The chemical problem at this site is that charge, polar groups and greasy surface sit side by side. The target is a pentapeptide repeat-containing protein from Oscillatoriales, and such repeats typically stack into a right-handed β-helix. The patch in question has acidic residues (Glu47, Asp69, Asp89), a basic one (Arg87), nonpolar ones (Val9, Ile49, Trp67, Leu107) and small polar ones (Ser31, Thr51). A binder has to pair each charge with its opposite and still bury its nonpolar side chains. All the structures and all the binding outcomes below were computed, not measured.

Target sequence: MPSYKEHIVAASELLQRYAAGERKFEQAYLSGANLQGAVLHGIDLEESILTGANLKGADLRGADLSWVDLSQADLSGADLRGACLTRADLNQTNLSRANLLKADLSLTDLSSTNLSEATMPDGKLHQS

The binder is an antibody Fv. Its residues carry the prefix H: or L: for the heavy or light chain, and target residues are called target residues. Numbering simply runs along each chain as shown.

Starting binder: VH: QVQLVQSGAEVKKPGASVKVSCKASGYNFTFYIIHWVRQAPGQGLEWMGWINTDTGKTNYTQMFQGRVTMTRDTSISTAYMEVSRLRSDDTAVYYCARSRLNRLRLHEMDVWGKGTTVTVSS VL: QSALTQPPSASGSPGQSVTISCTGTSSDIGYLFLLSWYQQHPGKAPKLMIYEVSRRPSGVPDRFSGSKSGNTASLTVSGLQAEDEADYYCSSLADSDYVVFGGGTKLTVL

This is the structural model for those sequences.
Amino acid sequence: MPSYKEHIVAASELLQRYAAGERKFEQAYLSGANLQGAVLHGIDLEESILTGANLKGADLRGADLSWVDLSQADLSGADLRGACLTRADLNQTNLSRANLLKADLSLTDLSSTNLSEATMPDGKLHQS
Amino acid sequence: QVQLVQSGAEVKKPGASVKVSCKASGYNFTFYIIHWVRQAPGQGLEWMGWINTDTGKTNYTQMFQGRVTMTRDTSISTAYMEVSRLRSDDTAVYYCARSRLNRLRLHEMDVWGKGTTVTVSS
Amino acid sequence: QSALTQPPSASGSPGQSVTISCTGTSSDIGYLFLLSWYQQHPGKAPKLMIYEVSRRPSGVPDRFSGSKSGNTASLTVSGLQAEDEADYYCSSLADSDYVVFGGGTKLTVL
Repeated sequence: MPSYKEHIVAASELLQRYAAGERKFEQAYLSGANLQGAVLHGIDLEESILTGANLKGADLRGADLSWVDLSQADLSGADLRGACLTRADLNQTNLSRANLLKADLSLTDLSSTNLSEATMPDGKLHQS
Repeated sequence: QVQLVQSGAEVKKPGASVKVSCKASGYNFTFYIIHWVRQAPGQGLEWMGWINTDTGKTNYTQMFQGRVTMTRDTSISTAYMEVSRLRSDDTAVYYCARSRLNRLRLHEMDVWGKGTTVTVSS
Repeated sequence: QSALTQPPSASGSPGQSVTISCTGTSSDIGYLFLLSWYQQHPGKAPKLMIYEVSRRPSGVPDRFSGSKSGNTASLTVSGLQAEDEADYYCSSLADSDYVVFGGGTKLTVL
């Protein structure tokens, strides 16, 4: 088999393949992608690049977002219930009004993340 | 300040080993891969390998398989690189550098140590 | 042998623009869309100047720009200044989670 992988997926290609039932999109390159309002529950985006992506209001329930680069991404109002964000890069990420109930934020740095009005993994509303 | 501080210069004889340290400060050590990159006098940059500081997993270029060992001690935020059976053509500056854990960003080394000069002479 | 080929030298006068190329020469060029550029002054460690072909880390002036066409990436230094005299290396991913550096280009400011 060839030794290289084809990891690059444009937003439209991602959405088409997801709609066809595909769920494994590890190491995708989706920098700046427009995924506003996208239905992506249960998607596997482990170790993908989503730097600066628009995920406003996206449905990401139960998604695997571990090790994902979400720096500068907009996930405001996104549904992330039960999502795995272990080791994700959330630098300058907008998670305002996001639903993170039961999400796994282990080993993340939230010091520059906008969590205004987010529902935190324990169910409490983020204050400040 | 985010920085990588390397151990001092070494002078070794052929056949000896050298162990270089790289101490991280100003950031969470286990959030980054540590690479080792060497540069012989007048030559370009040569990637030697990386260590995942979280898991301890290593990946070495084929040229260094069997001669290089990369380790880390997370309790003191320090990575180590040891080269055994030194030859005169191992004379170089050895740099440590970090990248994010995401393996699509391994070649984005945003912080470098200042280098450790290793001289191998008889 | 490097899978990334750079010219050994480039030059320009102050105020001019200079472009340094980096061409993939193996099956590993499939990662060229993520290519990085480094600047290295004599006796100093390399400094990351460009990532993802064209993005600049904080603190890198916008007169450093990157682009790609086919299997060739380019670093352009506009408004050339004496301090830009340095070696420049491109870098990419390779199979088996390896990192590759190009051979380097010495930029001389005339």

In the starting model, the heavy chain's third loop did much of the work. H:Arg100, H:Arg103 and H:Arg105 formed salt bridges with target Asp89, Glu47 and Asp69, while H:Asp54 paired with target Arg87. The light chain sat mostly around target Tyr29 and Ser31. Each step below was compared with the parent sequence, meaning the best design up to that point.

The first step combined H:Thr30→Asn, H:Leu104→Tyr, H:Arg105→Tyr and L:Asp95→Met. Against the parent sequence, this set was predicted to leave a much poorer binder, so it was dropped. Before the change, the backbone of H:Thr30 hydrogen-bonded to target Arg87, H:Leu104 packed against target Gln27 and Ile49, H:Arg105 held target Asp69 and Thr51, and L:Asp95 lay against target Tyr4. The model gave no reliable placement afterwards. Losing the positive charge opposite Asp69 may have contributed, but the four substitutions can't be separated.

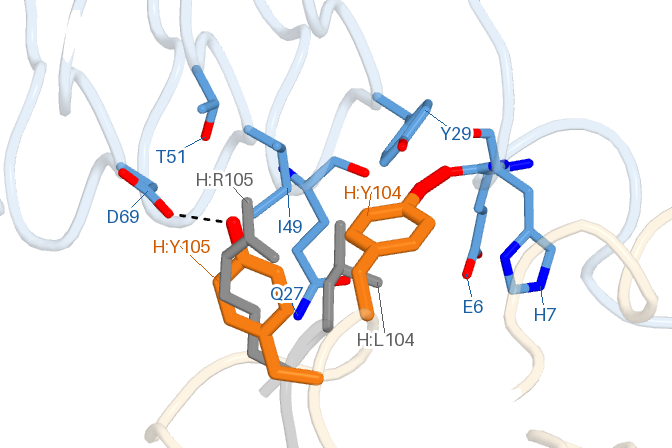
Close-up of H:Leu104→Tyr and H:Arg105→Tyr, with the old side chains in gray, the new ones in orange and target residues, including Gln27, Ile49, Thr51 and Asp69, in blue. Dashes in these pictures mark polar contacts in a single prediction; a bond that most other predictions lack is treated as absent in the text.

The next step was L:Arg55→Thr alone, in the light chain's second loop. The sequence containing it was predicted to bind the target far more loosely, and the parent sequence stayed. L:Arg55 had hydrogen-bonded to target Ser31. Threonine is also polar but much shorter, so it probably could not reach the same partner. With no dependable model of the variant, that remains an inference.

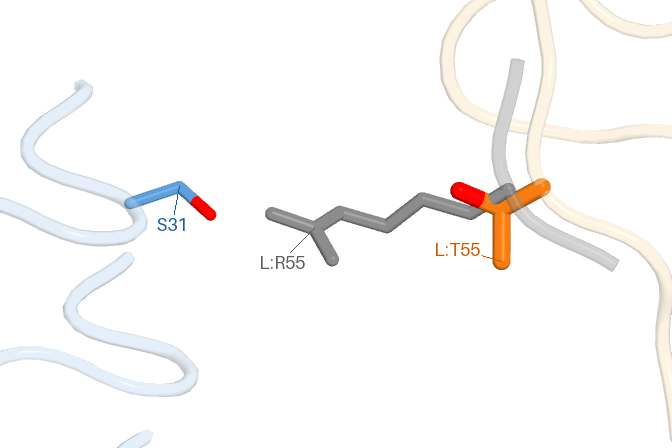
Close-up of L:Arg55→Thr near target Ser31.

Then came H:Asp54→Leu, H:Arg100→Asp, L:Phe33→Pro and L:Glu52→Tyr together. Introduced into this binder, the set was a large setback for predicted binding and was not kept. H:Asp54 had paired with target Arg87 and H:Arg100 with target Asp89. L:Phe33 had packed on target Ile8 and Tyr29, and L:Glu52 had hydrogen-bonded to target Tyr29 and Ser31. The variant could not be placed with any certainty. Putting an aspartate opposite Asp89 likely swapped attraction for repulsion, though the blame can't be assigned to one substitution.

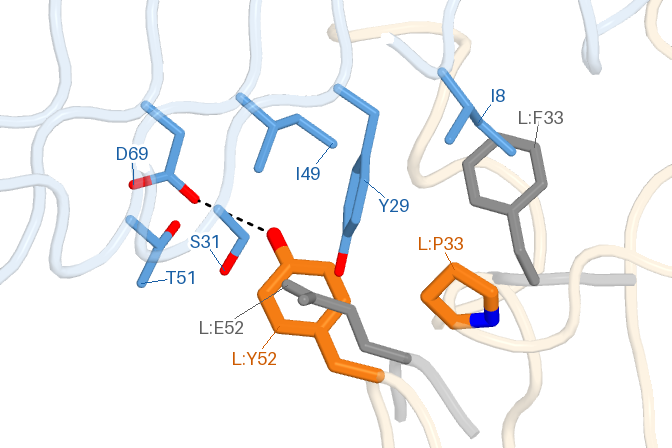
Close-up of L:Glu52→Tyr and L:Phe33→Pro, with target residues including Ile8, Tyr29, Ser31 and Thr51.

The following step brought in H:Phe31→Gln, H:Asn102→Thr, H:Leu104→Trp and L:Arg55→Ser. Against the parent sequence, it was predicted to leave a much poorer binder, and nothing was carried forward. H:Phe31 had packed on target Arg87, Leu107, Thr108 and Asp109. H:Asn102 had hydrogen-bonded to the backbone of target Glu47, Ser48 and Trp67, while H:Leu104 and L:Arg55 made the contacts already described. The model did not settle on a binding arrangement for the variant. Serine, like threonine, is much shorter than arginine, which may be part of the story, but the set doesn't isolate it.

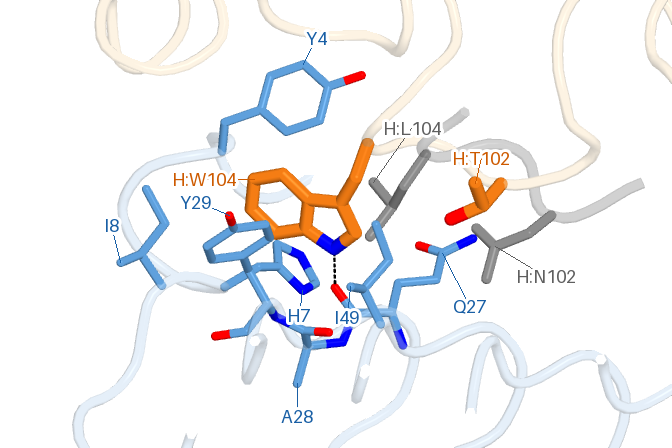
Close-up of H:Leu104→Trp and H:Asn102→Thr, with target residues including Gln27, Tyr29 and Ile49.

H:Leu101→Val was tested by itself, in the heavy chain's third loop. The sequence containing it was predicted to bind the target far more loosely, so the leucine stayed. H:Leu101 had packed on target Trp67 and Arg87. Valine is still nonpolar but smaller, so it may have filled that space less well. The variant had no trustworthy modelled interface to confirm this.

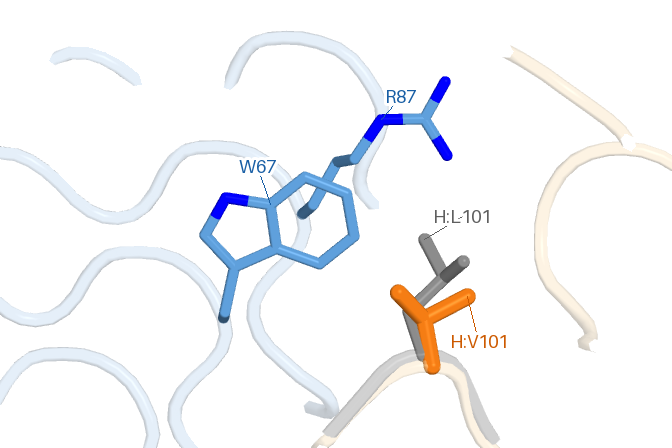
Close-up of H:Leu101→Val beside target Trp67 and Arg87.

H:Phe31→Ile was also tested by itself, in the heavy chain's first loop. Introduced into this binder, it was a large setback for predicted binding, and phenylalanine was retained. That ring had covered target Arg87, Leu107, Thr108 and Asp109. Isoleucine is nonpolar too, but smaller and not aromatic, so it may have covered less in this particular background. Again, the variant's position on the target was too uncertain to read contacts from.

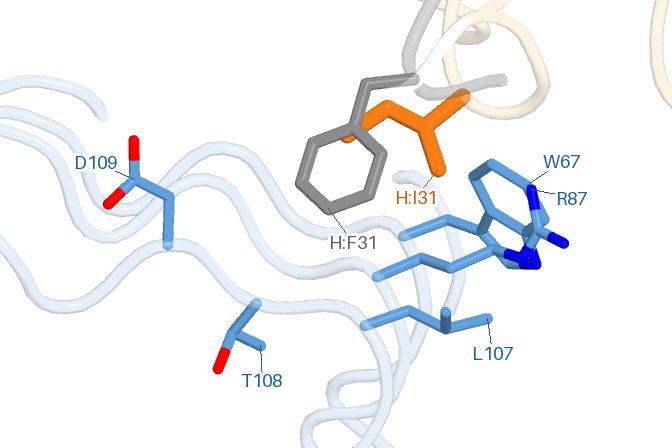
Close-up of H:Phe31→Ile, with target Trp67, Arg87, Leu107, Thr108 and Asp109.

Another four-part step joined H:Phe31→Tyr, H:Arg103→Asn, H:Arg105→Asn and L:Asp95→Gly. Against the parent sequence, it was predicted to leave a much poorer binder and was discarded. H:Arg103 had formed a salt bridge with target Glu47, as well as a hydrogen bond to it through its own backbone, and H:Arg105 had formed one with target Asp69. Asparagine has no charge, so both salt bridges were necessarily gone, a plausible cause. The effects of H:Tyr31 and L:Gly95 can't be told apart from that, and no firm model emerged.

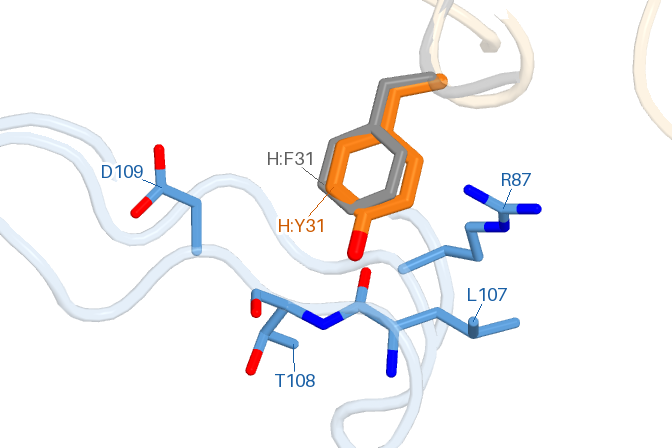
Close-up of H:Phe31→Tyr, with the variant laid onto the earlier design's pose, near target Arg87, Leu107, Thr108 and Asp109.

H:Ile33→Tyr came next, again in the first heavy loop. The sequence containing it was predicted to bind the target more tightly, and it became the new parent sequence. H:Ile33 had made no steady contact with the target, and H:Tyr33 made only a slight one with target Glu47. Elsewhere, L:Phe33 exchanged its packing on target Ile8 for packing on target Val9. These small changes don't really explain the gain.

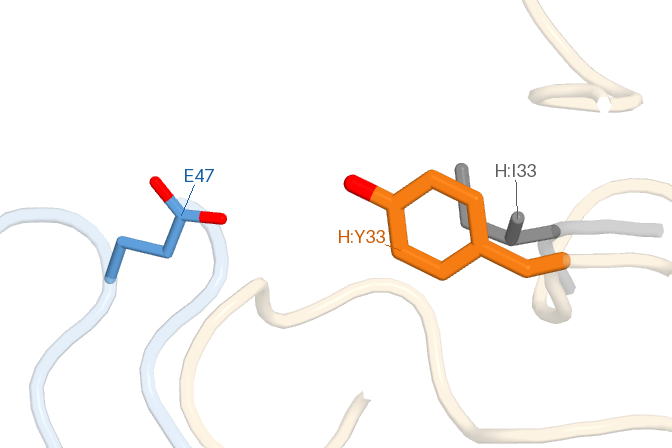
Close-up of H:Ile33→Tyr near target Glu47.

H:Phe31→Ile was then tried in this new background. Introduced into this binder, it was a setback for predicted binding, so H:Phe31 stayed. The phenylalanine had packed on target Arg87, Leu107 and Thr108, whereas the isoleucine kept only a marginal touch on Arg87. The smaller side chain probably buried less nonpolar surface here.

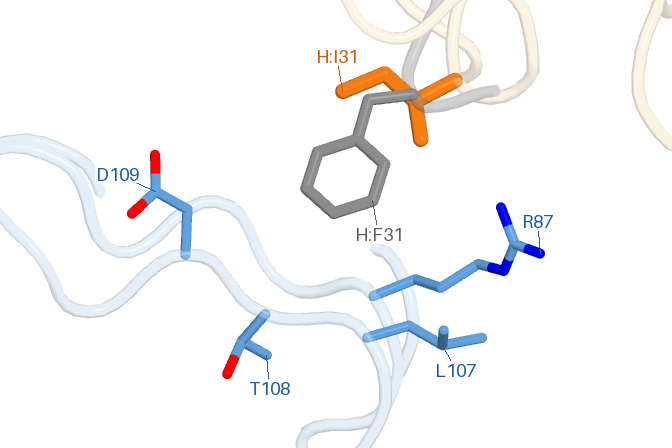
Close-up of H:Phe31→Ile in the H:Tyr33 background, with target Arg87, Leu107, Thr108 and Asp109.

The next set was H:Phe31→Gly, H:Asp54→Tyr, H:Arg100→Gly and L:Ser96→Thr. Against the parent sequence, it was predicted to leave a much poorer binder and went no further. It removed the H:Phe31 side chain and the charges that H:Asp54 and H:Arg100 had offered to target Arg87 and Asp89. L:Ser96 had no steady contact to lose. Losing two salt bridges at once is a likely reason, but the set leaves the shares unknown, and the modelled complex was unreliable.

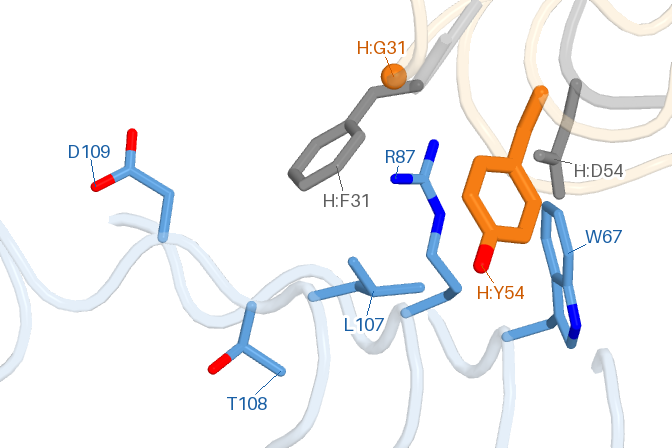
Close-up of H:Asp54→Tyr and H:Phe31→Gly, with target Trp67, Arg87, Leu107, Thr108 and Asp109.

H:Asn28→Thr, H:Phe31→Ile, L:Leu35→Val and L:Leu93→Arg were introduced together. The sequence containing them was predicted to bind the target more tightly, and all four were carried forward. H:Ile31 now packed on target Arg87 alone, and H:Thr28 lost a faint touch on target Asp109. L:Val35, like the leucine before it, made no steady contact, and L:Arg93 just brushed target His7. Elsewhere, L:Arg55 gained a hydrogen bond to the backbone of target Thr51 and packed on that residue, and L:Leu32 gained packing on target Tyr29. In exchange, H:Thr30 lost its hydrogen bond to target Arg87, and L:Phe33 lost its packing on target Val9 and Tyr29. The extra L:Arg55 contacts may have helped, but no single substitution can take the credit.

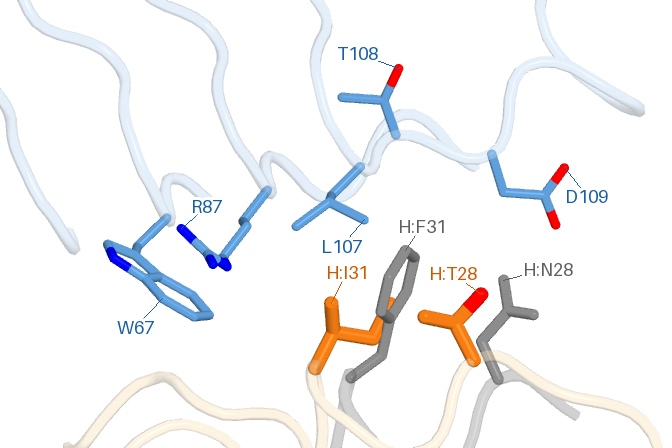
Close-up of H:Phe31→Ile and H:Asn28→Thr, with target Trp67, Arg87, Leu107, Thr108 and Asp109.

H:Arg105→Tyr was then tested alone. Introduced into this binder, it was a setback for predicted binding, and the arginine was kept. H:Tyr105 still packed on target Ile49 and hydrogen-bonded to target Asp69, but the salt bridge to Asp69 and the hydrogen bond to target Thr51 were gone. The whole binder also shifted: H:Arg100 turned to Asp69, giving up its contacts with target Arg87 and Asp89, and L:Phe33 moved onto target His7 and Val9 while L:Leu32 left target Tyr29. A neutral tyrosine probably could not make up for the lost charge pairing.

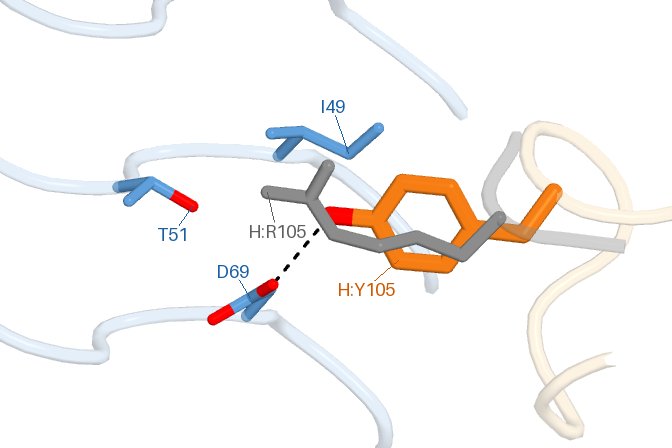
Close-up of H:Arg105→Tyr, with target Ile49, Thr51 and Asp69.

H:Ile31→Phe restored the original residue in the newer background. Against the parent sequence, it was predicted to leave the binder essentially unchanged, so H:Ile31 stayed. The phenylalanine packed on target Leu107 where isoleucine had packed on target Arg87. H:Arg100 lost its hydrogen bond to the backbone of Arg87, and L:Arg55 lost its contacts with target Thr51. Both side chains are nonpolar, which may be why either was tolerated here.

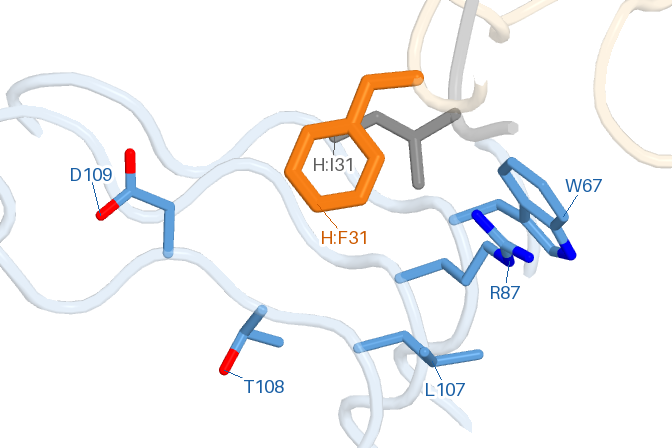
Close-up of H:Ile31→Phe, with target Trp67, Arg87, Leu107, Thr108 and Asp109.

L:Arg55→Leu was the next single substitution. The sequence containing it was predicted to bind the target more loosely, and the arginine was retained. L:Arg55 had hydrogen-bonded to target Ser31 and to the backbone of target Thr51, and had packed on Thr51. L:Leu55 made no steady contact at all. A leucine side chain cannot form hydrogen bonds, which suits this polar spot poorly.

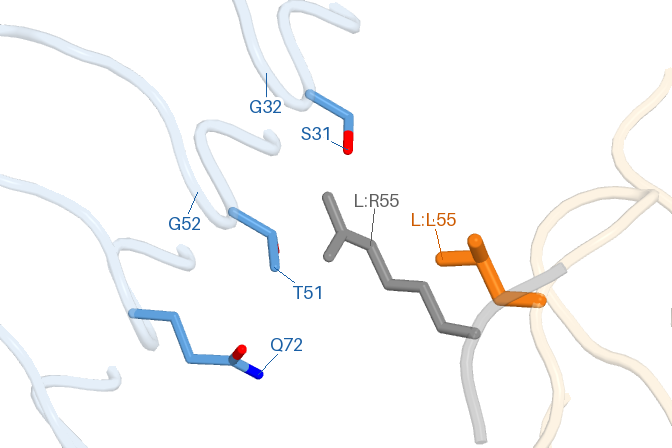
Close-up of L:Arg55→Leu, with target Ser31, Gly32, Thr51, Gly52 and Gln72.

H:Asp54→Phe followed, in the heavy chain's second loop. Introduced into this binder, it was a large setback for predicted binding and was rejected. H:Asp54 had formed a salt bridge with target Arg87. The phenylalanine packed on target Trp67, Arg87 and Leu107 instead, while H:Asn102 lost its hydrogen bond to the backbone of Trp67 and L:Arg55 lost its Thr51 contacts. The added nonpolar contact apparently did not repay the lost charge pairing.

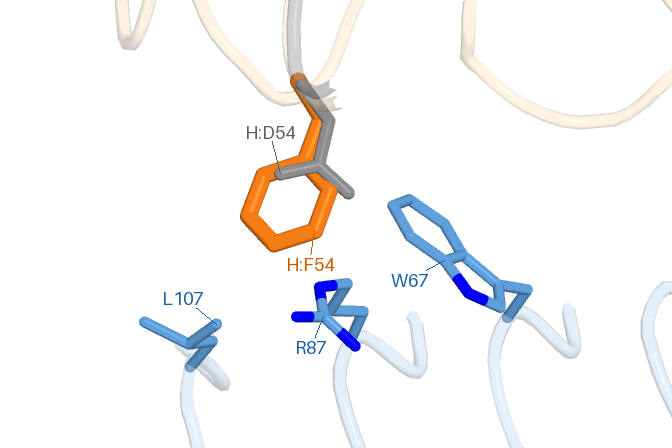
Close-up of H:Asp54→Phe, with target Trp67, Arg87 and Leu107.

H:Glu108→Arg reversed a charge in the heavy chain's third loop. Against the parent sequence, it was predicted to leave a better binder, and it was carried forward. H:Glu108 had no steady contact, whereas H:Arg108 formed a salt bridge with target Asp69. H:Arg105 packed on Asp69 and added a salt bridge with target Asp89, replacing the one H:Arg100 had made, but lost its hydrogen bond to target Thr51. L:Glu52 gained a hydrogen bond to Thr51. A positive charge beside an acidic patch is the likely reason.

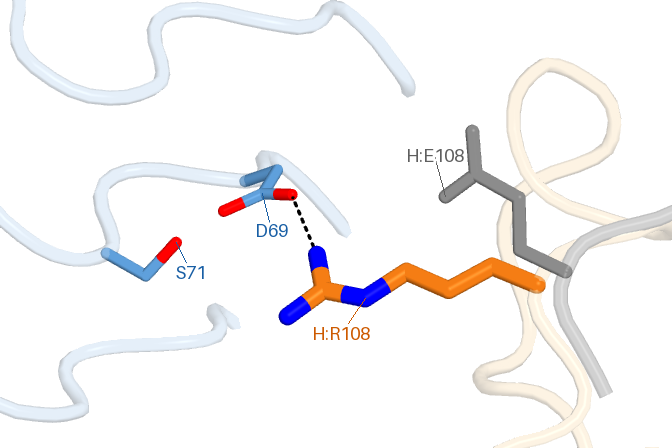
Close-up of H:Glu108→Arg, with target Asp69 and Ser71.

H:Arg100→Asp, H:Leu101→Phe, H:Arg103→Lys and L:Leu34→Lys were tested as a group. The sequence containing them was predicted to bind the target far more loosely, and the parent sequence stood. H:Arg100 had hydrogen-bonded to the backbone of target Arg87 and Ala88 and packed on target Asp89. H:Leu101 only grazed target Trp67, H:Arg103 held target Glu47, and L:Leu34 packed on target Tyr29. The variant had no dependable modelled interface. A negative charge at H:100, near Asp89, is a plausible problem, but the group doesn't isolate it.

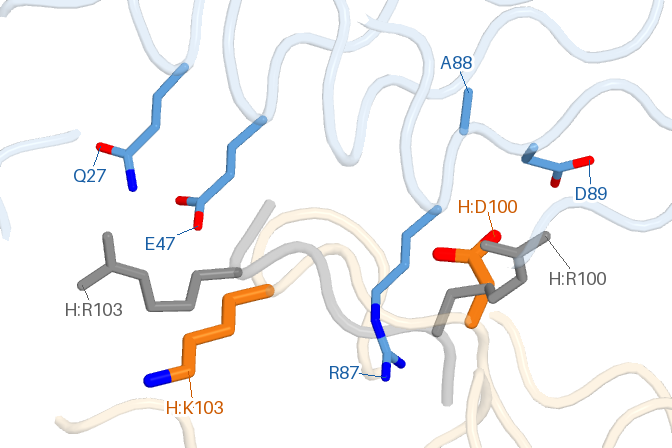
Close-up of H:Arg100→Asp and H:Arg103→Lys, with target Gln27, Glu47, Arg87, Ala88 and Asp89.

The best design overall was therefore the one that gained H:Arg108. It differs from the starting binder by H:Asn28→Thr, H:Phe31→Ile, H:Ile33→Tyr, H:Glu108→Arg, L:Leu35→Val and L:Leu93→Arg, and it is predicted to bind far better than that start.

Final binder: VH: QVQLVQSGAEVKKPGASVKVSCKASGYTFTIYYIHWVRQAPGQGLEWMGWINTDTGKTNYTQMFQGRVTMTRDTSISTAYMEVSRLRSDDTAVYYCARSRLNRLRLHRMDVWGKGTTVTVSS VL: QSALTQPPSASGSPGQSVTISCTGTSSDIGYLFLVSWYQQHPGKAPKLMIYEVSRRPSGVPDRFSGSKSGNTASLTVSGLQAEDEADYYCSSRADSDYVVFGGGTKLTVL

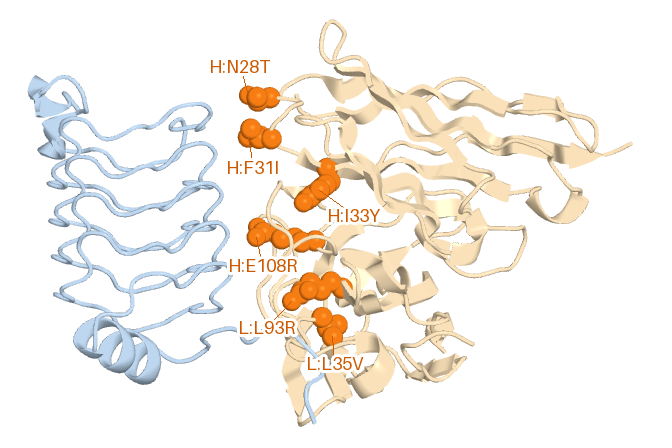
The whole final complex, with the target in pale blue, the binder in pale orange and the side chains that differ from the start as orange spheres.

What the predictions favor at this target is, above all, matched charge. Arginines at H:105 and H:108 suit the acidic pair Asp69 and Asp89: tyrosine at H:105 cost predicted binding even when tested alone, and arginine at H:108 improved it alone. H:Arg103 faces Glu47 and H:Arg100 lies by Asp89, so positive side chains look sensible there too, but both were changed only within groups. On the other side of the site, H:54 wants a negative charge for Arg87, and an aromatic ring there was a poor trade.

L:55 wants a long side chain that can hydrogen-bond, reaching Ser31 and Thr51; threonine and leucine each failed alone. H:101 favored leucine over the smaller valine, at least in the starting background. H:31 is best kept nonpolar, with the choice between phenylalanine and isoleucine depending on the rest of the sequence; glycine, glutamine and tyrosine appeared there only in failed groups. Tyrosine at H:33 helped for reasons the contacts don't show.

H:Asn102, H:Leu104, L:Leu34 and L:Glu52 also make contacts worth preserving, though the evidence against replacing them comes only from groups. The main things to avoid are negative charge facing Asp69 or Asp89, neutral replacements for the arginine at H:105 or the aspartate at H:54, and short or purely nonpolar side chains at L:55.